Mutations in a minibinder against a bacterial four-helix bundle protein

The binder covers a mostly helical surface of its target, a bacterial four-helix bundle protein. Isoleucine, leucine, valine and phenylalanine side chains form a nonpolar patch there, bordered by charged residues and by a polar loop near the amino terminus.

Target sequence: MIESKNDLRERTTEFALRIVRMYTQLPKTTAAQTLGKQVLRSGTSVGAQFRESQRAKSDADFINKLEGCLQEADETAYWLELLAKAGIVPVQRLEALRKETDEIIAILVTIATKVKKRVGKK

Starting minibinder, 87 residues: QSEIKGKKSLEDLSPEEQAEYFDMLGDIFLRMIDVRRGGVSKEELEELREIIDEALSKYGSVMEPEQADRLRNIAEDVDELIEEKDQ

Backbone model:
Amino acid sequence: MIESKNDLRERTTEFALRIVRMYTQLPKTTAAQTLGKQVLRSGTSVGAQFRESQRAKSDADFINKLEGCLQEADETAYWLELLAKAGIVPVQRLEALRKETDEIIAILVTIATKVKKRVGKK
Amino acid sequence: QSEIKGKKSLEDLSPEEQAEYFDMLGDIFLRMIDVRRGGVSKEELEELREIIDEALSKYGSVMEPEQADRLRNIAEDVDELIEEKDQ
Repeated sequence: MIESKNDLRERTTEFALRIVRMYTQLPKTTAAQTLGKQVLRSGTSVGAQFRESQRAKSDADFINKLEGCLQEADETAYWLELLAKAGIVPVQRLEALRKETDEIIAILVTIATKVKKRVGKK
Repeated sequence: QSEIKGKKSLEDLSPEEQAEYFDMLGDIFLRMIDVRRGGVSKEELEELREIIDEALSKYGSVMEPEQADRLRNIAEDVDELIEEKDQ
């Protein structure tokens, strides 16, 4: 009914759109396109995996799906790091996106930790 | 509290302050996941509302404006849900 635009579901969608926009602006060189396709897949998968976690049937299932989200977010951070360190994208142009990636990771770790504690307190 | 005053970005926070900040955000987002699933009590909604206020009060200056706006919008949604429980 009410679809909040202000939860993590929407934040990861906005993140995915920033990844898409970054990809469309990459040079057409083989290195840029190869790395860009990697970050495009992993970066857009964060939100997709998060939405899958909302359909979890148990806390254990939810934790497992959140760890999938974390895997994709960690991978995204790595590809962005490579784009910057390889000099394909100026470091300053990626700073905000890399910061957002790290924040999403920190939030997901915290959520997973809290759910694990909730399960363990039984 | 006064230790956060004047700080303008997350990088200005101590490791302990950053951990608290992400703990609060994680708590807010996890509680919103529970809200979407349904079955959240009025008391749980009131707790969530207090956490949002605390996060904005304590860490609002280091948040990106978009993040602060997200929390304010969540607070409005929570207020509406609390009112629905009263009916």

Helix 1 of the binder lies across the target's Ile107, Ile111 and Val115 and reaches Phe50 and Phe62. Helix 3 meets the target's loop at Ser4 and Asn6 and the adjoining helix at Arg11 and Glu14. All structures here are predictions, and every outcome comes from scoring their interfaces, with nothing measured. Each mutant is made from, and compared with, the running best, initially the starting design.

Mutant 1. Alanine goes in place of Gly26, a helix 1 residue that only grazes the target's Thr110, Ile111 and Lys114. The modelled interaction gets weaker, and glycine stays. The new methyl group rests against those residues, but distant links to the target's Lys99 and Ser4 disappear. Glycine may allow a close approach that even a small side chain disturbs.

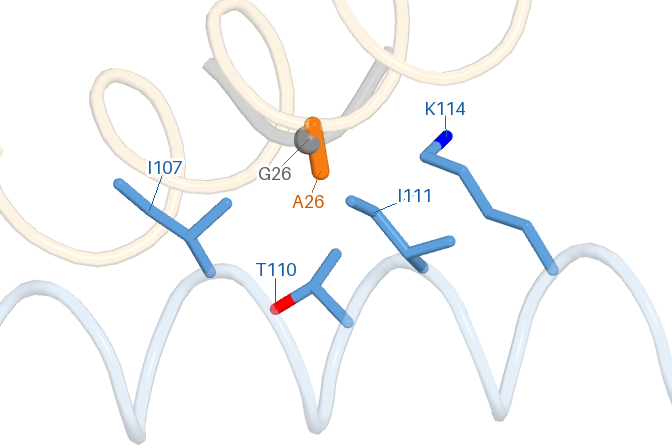
Alanine (orange) in place of Gly26 (gray), with the target's Ile107, Thr110, Ile111 and Lys114 in blue. The close-ups each come from a single predicted structure, whose polar contacts are dashed; the text follows the consensus of the predictions, so the two can differ.

Mutant 2. In helix 3, tyrosine stands in place of Ile74, which lies against the target's Asn6. The mutant ranks far lower and is set aside. The ring meets Asp7 instead, while the binder's neighbouring Asn73 and Asp77 lose their hold on the target's loop. Tyrosine is probably too bulky for this space.

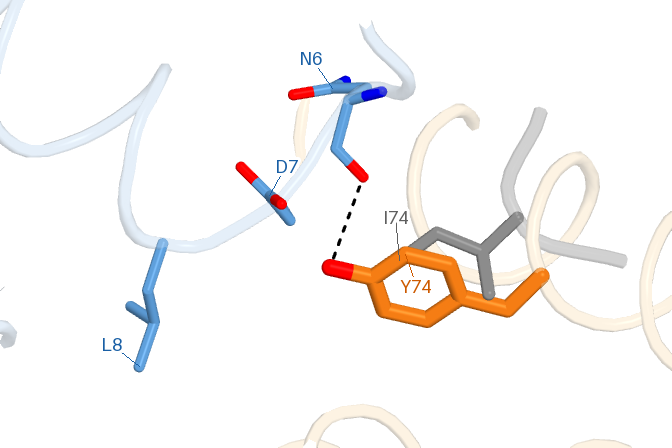
Tyrosine in place of Ile74, near the target's Asn6, Asp7 and Leu8.

Mutant 3. Isoleucine in place of Asp77 removes a helix 3 carboxylate that hydrogen-bonds to the target's Ser4. The mutation is predicted to be deleterious and is not kept. Isoleucine finds no lasting partner, and the binder's Ile74 parts from Asn6, suggesting that the hydrogen bond helps hold the loop against this helix.

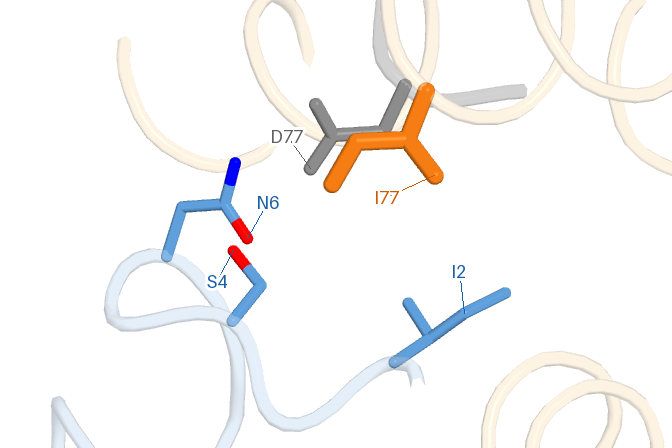
Isoleucine in place of Asp77, with the target's Ile2, Ser4 and Asn6.

Mutant 4. Glutamine goes in place of Leu30, which in helix 1 nestles among the target's Ile111, Lys114 and Val115. The modelled interface deteriorates, so leucine remains. The binder adopts a different orientation, in which glutamine merely brushes the target's Arg41. A polar amide presumably suits the nonpolar patch poorly.

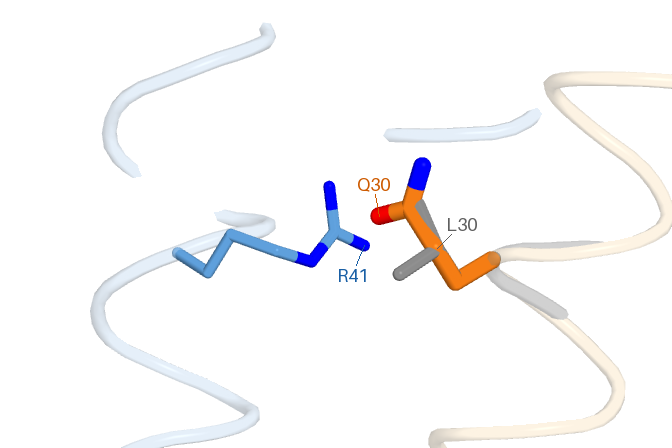
Glutamine in place of Leu30 near the target's Arg41, with the earlier binder superposed on the new pose.

Mutant 5. Lysine in place of Phe22 exchanges a helix 1 ring that covers the target's Glu103, Ala106 and Ile107. The mutant ranks higher and becomes the running best. Lysine keeps only the contact with Ala106, but the binder's Tyr21 now hydrogen-bonds to Glu103, and Leu25 also settles against that glutamate. Some contacts lapse, including the salt bridge from the binder's Glu11 to Lys99. The acidic edge of the patch may prefer a flexible, positive neighbour, although lysine forms no salt bridge there.

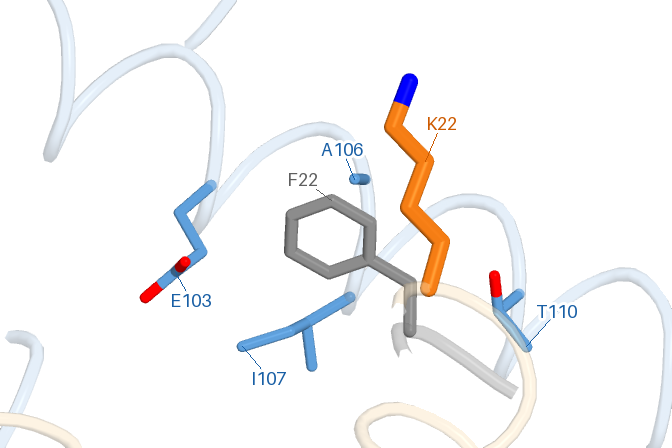
Lysine in place of Phe22, beside the target's Glu103, Ala106, Ile107 and Thr110.

Mutant 6. Aspartate in place of Glu11 shortens a binder loop residue that now scarcely reaches the target's Lys99. The change is predicted to be neutral and is not adopted. Aspartate has no persistent contact, so this position seems to contribute little.

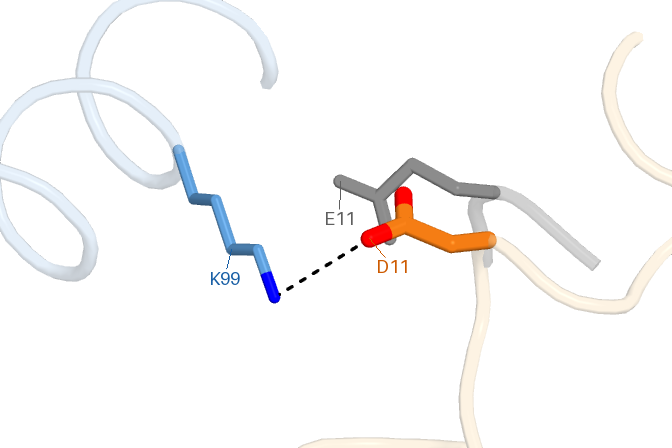
Aspartate in place of Glu11, with the target's Lys99.

Mutant 7. Methionine goes in place of Leu30, the helix 1 residue seated on the target's Ile111, Lys114 and Val115. The mutant is inferior by the score and is dropped. Methionine touches the same residues, so its contacts do not explain the result. Its greater flexibility may carry a cost, as may a close approach of the binder's Arg37 to the target's Arg118.

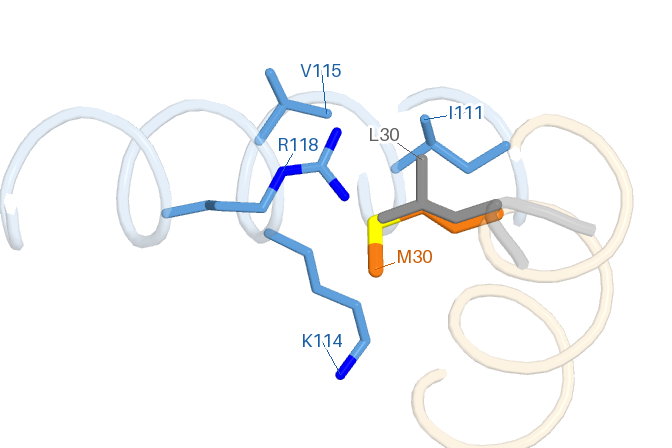
Methionine in place of Leu30, among the target's Ile111, Lys114, Val115 and Arg118.

Mutant 8. Asparagine in place of Asp34 takes the charge from a helix 1 residue salt-bridged to the target's Arg118. The ranking is about the same, and aspartate stays. Asparagine makes no regular contact, while elsewhere the binder's Gln67 gains a hydrogen bond to Glu103. The bridge may be worth little, as is common for ion pairs exposed to water.

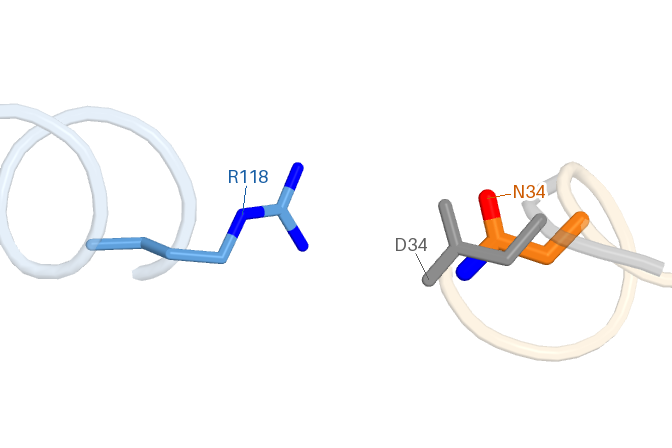
Asparagine in place of Asp34, with the target's Arg118.

Mutant 9. Lysine is tried in place of Leu30, whose neighbours on the target are still Ile111, Lys114 and Val115. The mutation is predicted to be strongly deleterious and is discarded. The binder can no longer be placed reliably, so no new contacts can be read. A likely cause is the cost of burying a positive charge on nonpolar surface next to Lys114.

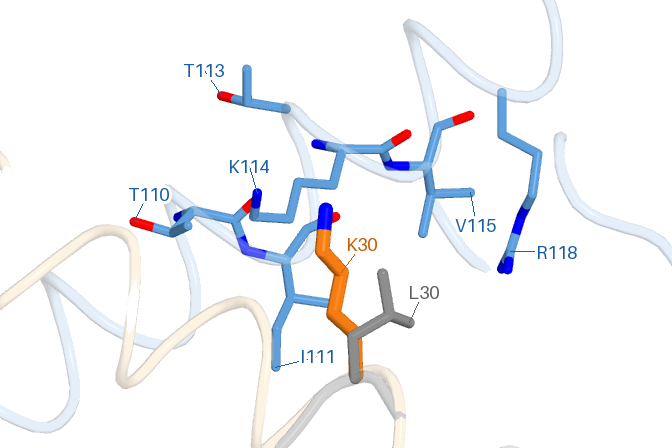
Lysine in place of Leu30, overlaid on the earlier pose near the target's Ile111, Lys114, Val115 and Arg118.

Mutant 10. Alanine in place of Phe29 removes a helix 1 ring that contacts the target's Asp7, Leu8 and Ile107. The modelled interaction is essentially unchanged, and the running best stands. Alanine touches Ile111 instead, and the binder's Arg70 loses its salt bridge to Glu14. The contacts do not show why so large a truncation is tolerated.

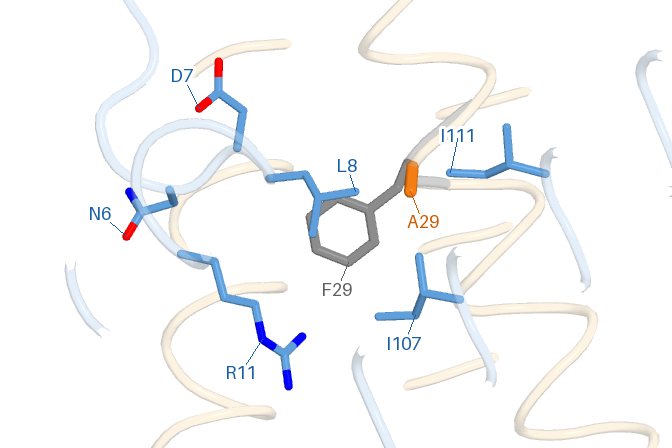
Alanine in place of Phe29, with the target's Asp7, Leu8, Ile107 and Ile111.

Mutant 11. Tyrosine goes in place of Asp27, which leans from helix 1 onto the target's Lys114. The predicted effect is neutral, and the mutation is left behind. The ring only skims Lys114 and apparently finds little to cover. Elsewhere, new contacts with the target's Phe62 and Glu103 come with a possible repulsion between the binder's Arg31 and the target's Arg118.

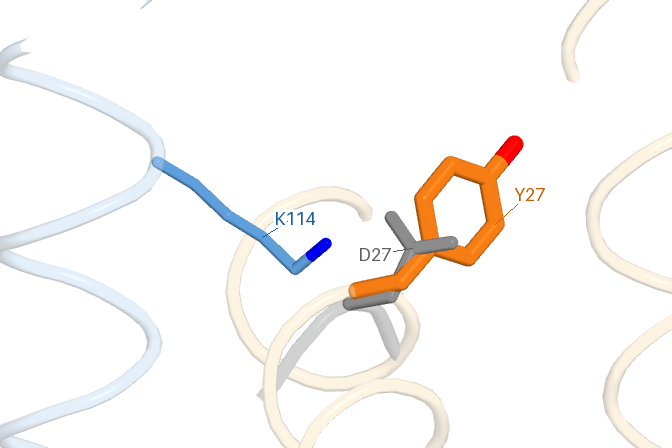
Tyrosine in place of Asp27, beside the target's Lys114.

Mutant 12. Aspartate in place of Arg36 reverses a charge in helix 1. The arginine forms a salt bridge with the target's Asp7, hydrogen-bonds to the backbone of Ile2 and lies along Arg9 despite their like charges. The modelled interaction gets weaker, so arginine is retained. Aspartate holds no steady contact, and the binder's Ile74 and Leu81 lose touch with the target's loop. It is probably too short, and its charge cannot complement Asp7.

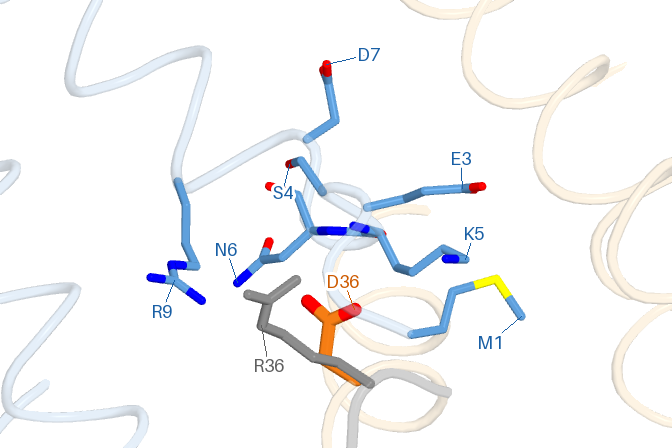
Aspartate in place of Arg36, near the target's Ser4, Asn6, Asp7 and Arg9.

Mutant 13. Tryptophan in place of Arg36 puts a broad ring where arginine engages the target's Ile2, Asp7 and Arg9. This mutant is far inferior by the score and is not kept. The indole lies against the target's Arg9 and Gln54, without the salt bridge or backbone hydrogen bond. Both replacements give up these polar links, which points to their importance, and bulk may add a further penalty here.

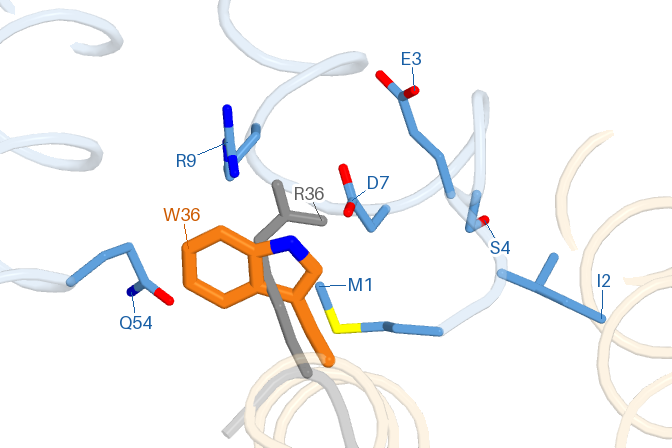
Tryptophan in place of Arg36, with the target's Ile2, Asp7, Arg9 and Gln54.

Mutant 14. Arginine goes in place of Leu25, a helix 1 residue resting on the target's Glu103 and Ile107. The mutant ranks far lower, and leucine stays. No dependable arrangement of the complex emerges. Although Glu103 offers an opposite charge, a long, charged side chain probably cannot stand in for leucine against Ile107, and the target's nearby Arg11 may repel it.

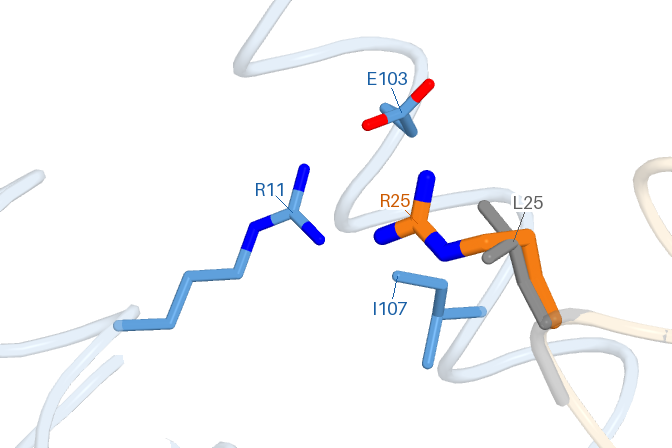
Arginine in place of Leu25, overlaid on the earlier pose with the target's Arg11, Glu103 and Ile107.

Mutant 15. Serine in place of Gln67 shortens a helix 3 residue that hydrogen-bonds to the target's Arg11. The modelled interface improves greatly, and Ser67 joins Lys22 in the running best. Serine keeps the bond to Arg11 and adds one to the target's Glu103. A hydroxyl can both donate and accept, and on so short a side chain it may link these target helices with little loss of freedom.

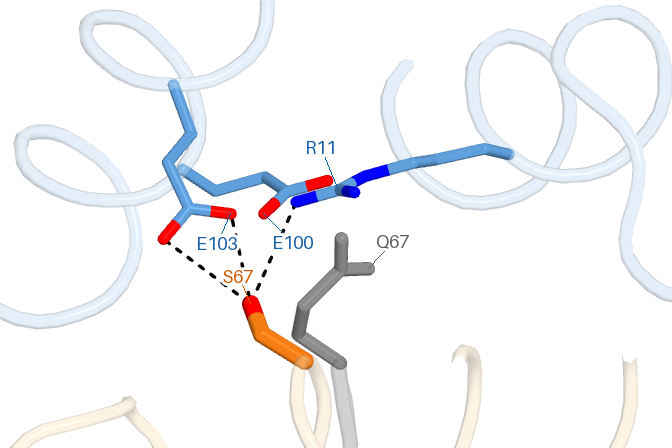
Serine in place of Gln67, with the target's Arg11, Glu100 and Glu103.

Mutant 16. Leucine in place of Ile74 moves the branch point of the helix 3 side chain touching the target's Asn6. The mutant is about equal by the score, so isoleucine stays. Leucine preserves the contact. Taken with the tyrosine result, this suggests that size matters more here than branching.

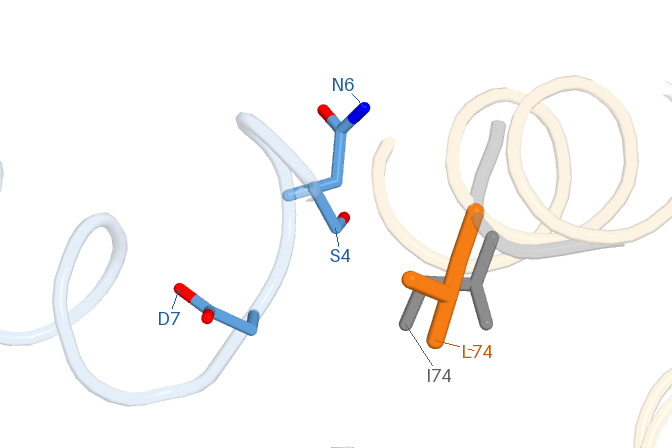
Leucine in place of Ile74, near the target's Ser4, Asn6 and Asp7.

Mutant 17. Histidine goes in place of Asp34, the helix 1 salt-bridge partner of the target's Arg118. The mutation is predicted to be neutral and is not carried forward. Histidine makes only glancing contact with Arg118. As with asparagine, the bridge appears dispensable.

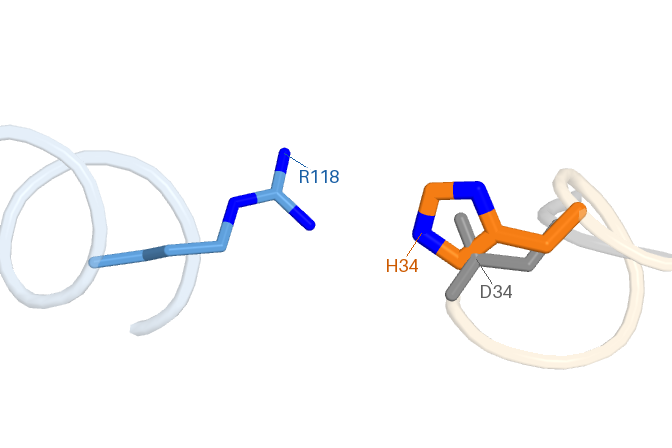
Histidine in place of Asp34, beside the target's Arg118.

Mutant 18. Tyrosine in place of Phe29 adds a hydroxyl to the helix 1 ring lying on the target's Asp7, Leu8 and Ile107. The modelled interaction gets stronger, and Tyr29 enters the running best. Tyrosine retains those contacts and also presses against the target's Arg11 and hydrogen-bonds to it. Since removing the ring is neutral in an earlier design, the gain plausibly comes from reaching Arg11.

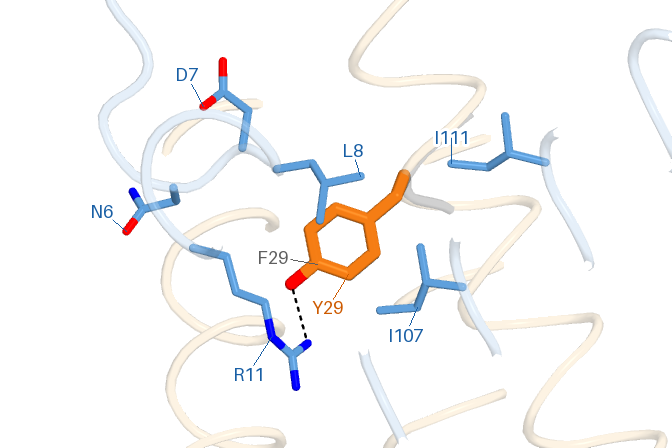
Tyrosine in place of Phe29, among the target's Asp7, Leu8, Arg11 and Ile107.

Mutant 19. Tyrosine goes in place of Leu30, where helix 1 meets the target's Ile111, Lys114 and Val115. The ranking hardly moves, and leucine is kept. The ring covers the same residues and hydrogen-bonds to the target's Arg118. The binder's Asp34 loses its salt bridge to that arginine, while Asp27 gains one to Lys114. These exchanges may balance, with the ring supplying the nonpolar surface that the site seems to need.

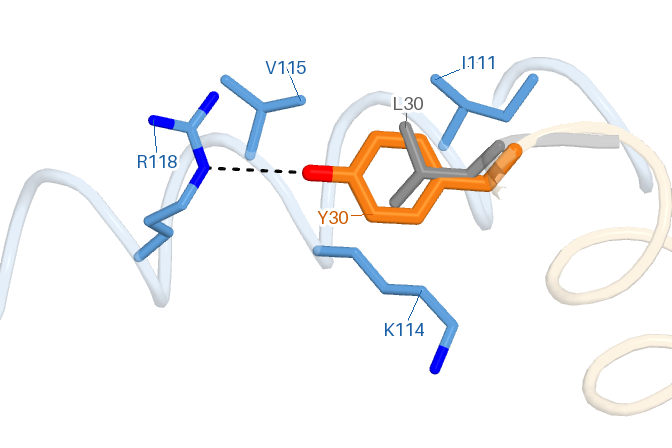
Tyrosine in place of Leu30, with the target's Ile111, Lys114, Val115 and Arg118.

The best design overall is mutant 18, with lysine in place of Phe22, tyrosine in place of Phe29 and serine in place of Gln67. It ranks far higher than the starting design, and its interface is predicted with confidence.

Final sequence: QSEIKGKKSLEDLSPEEQAEYKDMLGDIYLRMIDVRRGGVSKEELEELREIIDEALSKYGSVMEPESADRLRNIAEDVDELIEEKDQ

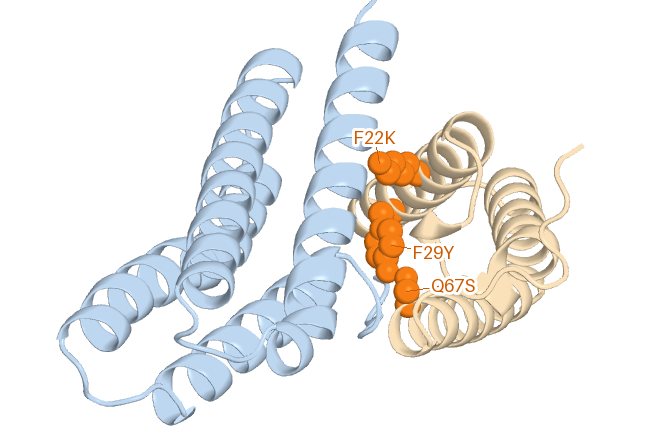
The final complex, with the target pale blue, the binder pale orange and the side chains that differ from the start as orange spheres.

Against this target, the predictions favor a closely fitted nonpolar centre on binder helix 1: Leu25 against the target's Ile107, glycine at position 26, and Leu30 on the target's Ile111, Lys114 and Val115. Tyrosine is tolerated at position 30, but methionine ranks lower, so nonpolar character alone seems insufficient.

Around that centre, they favor polar groups of suitable reach. The target's Arg11 and Glu103 appear especially useful, and in the final model they hydrogen-bond to the binder's Tyr29 and Ser67, respectively. Lysine is preferred to phenylalanine at binder position 22. The target's amino-terminal region is best served, among the residues tried, by arginine at binder position 36, aspartate at 77 and a medium aliphatic side chain at 74. Binder positions 11, 27 and 34 tolerate the changes tested.

The predictions disfavor a positive charge at binder position 25 or 30, an amide at 30, added bulk at 26, a large ring at 36 or 74, and loss of the polar links to the target's Ser4 and Asp7.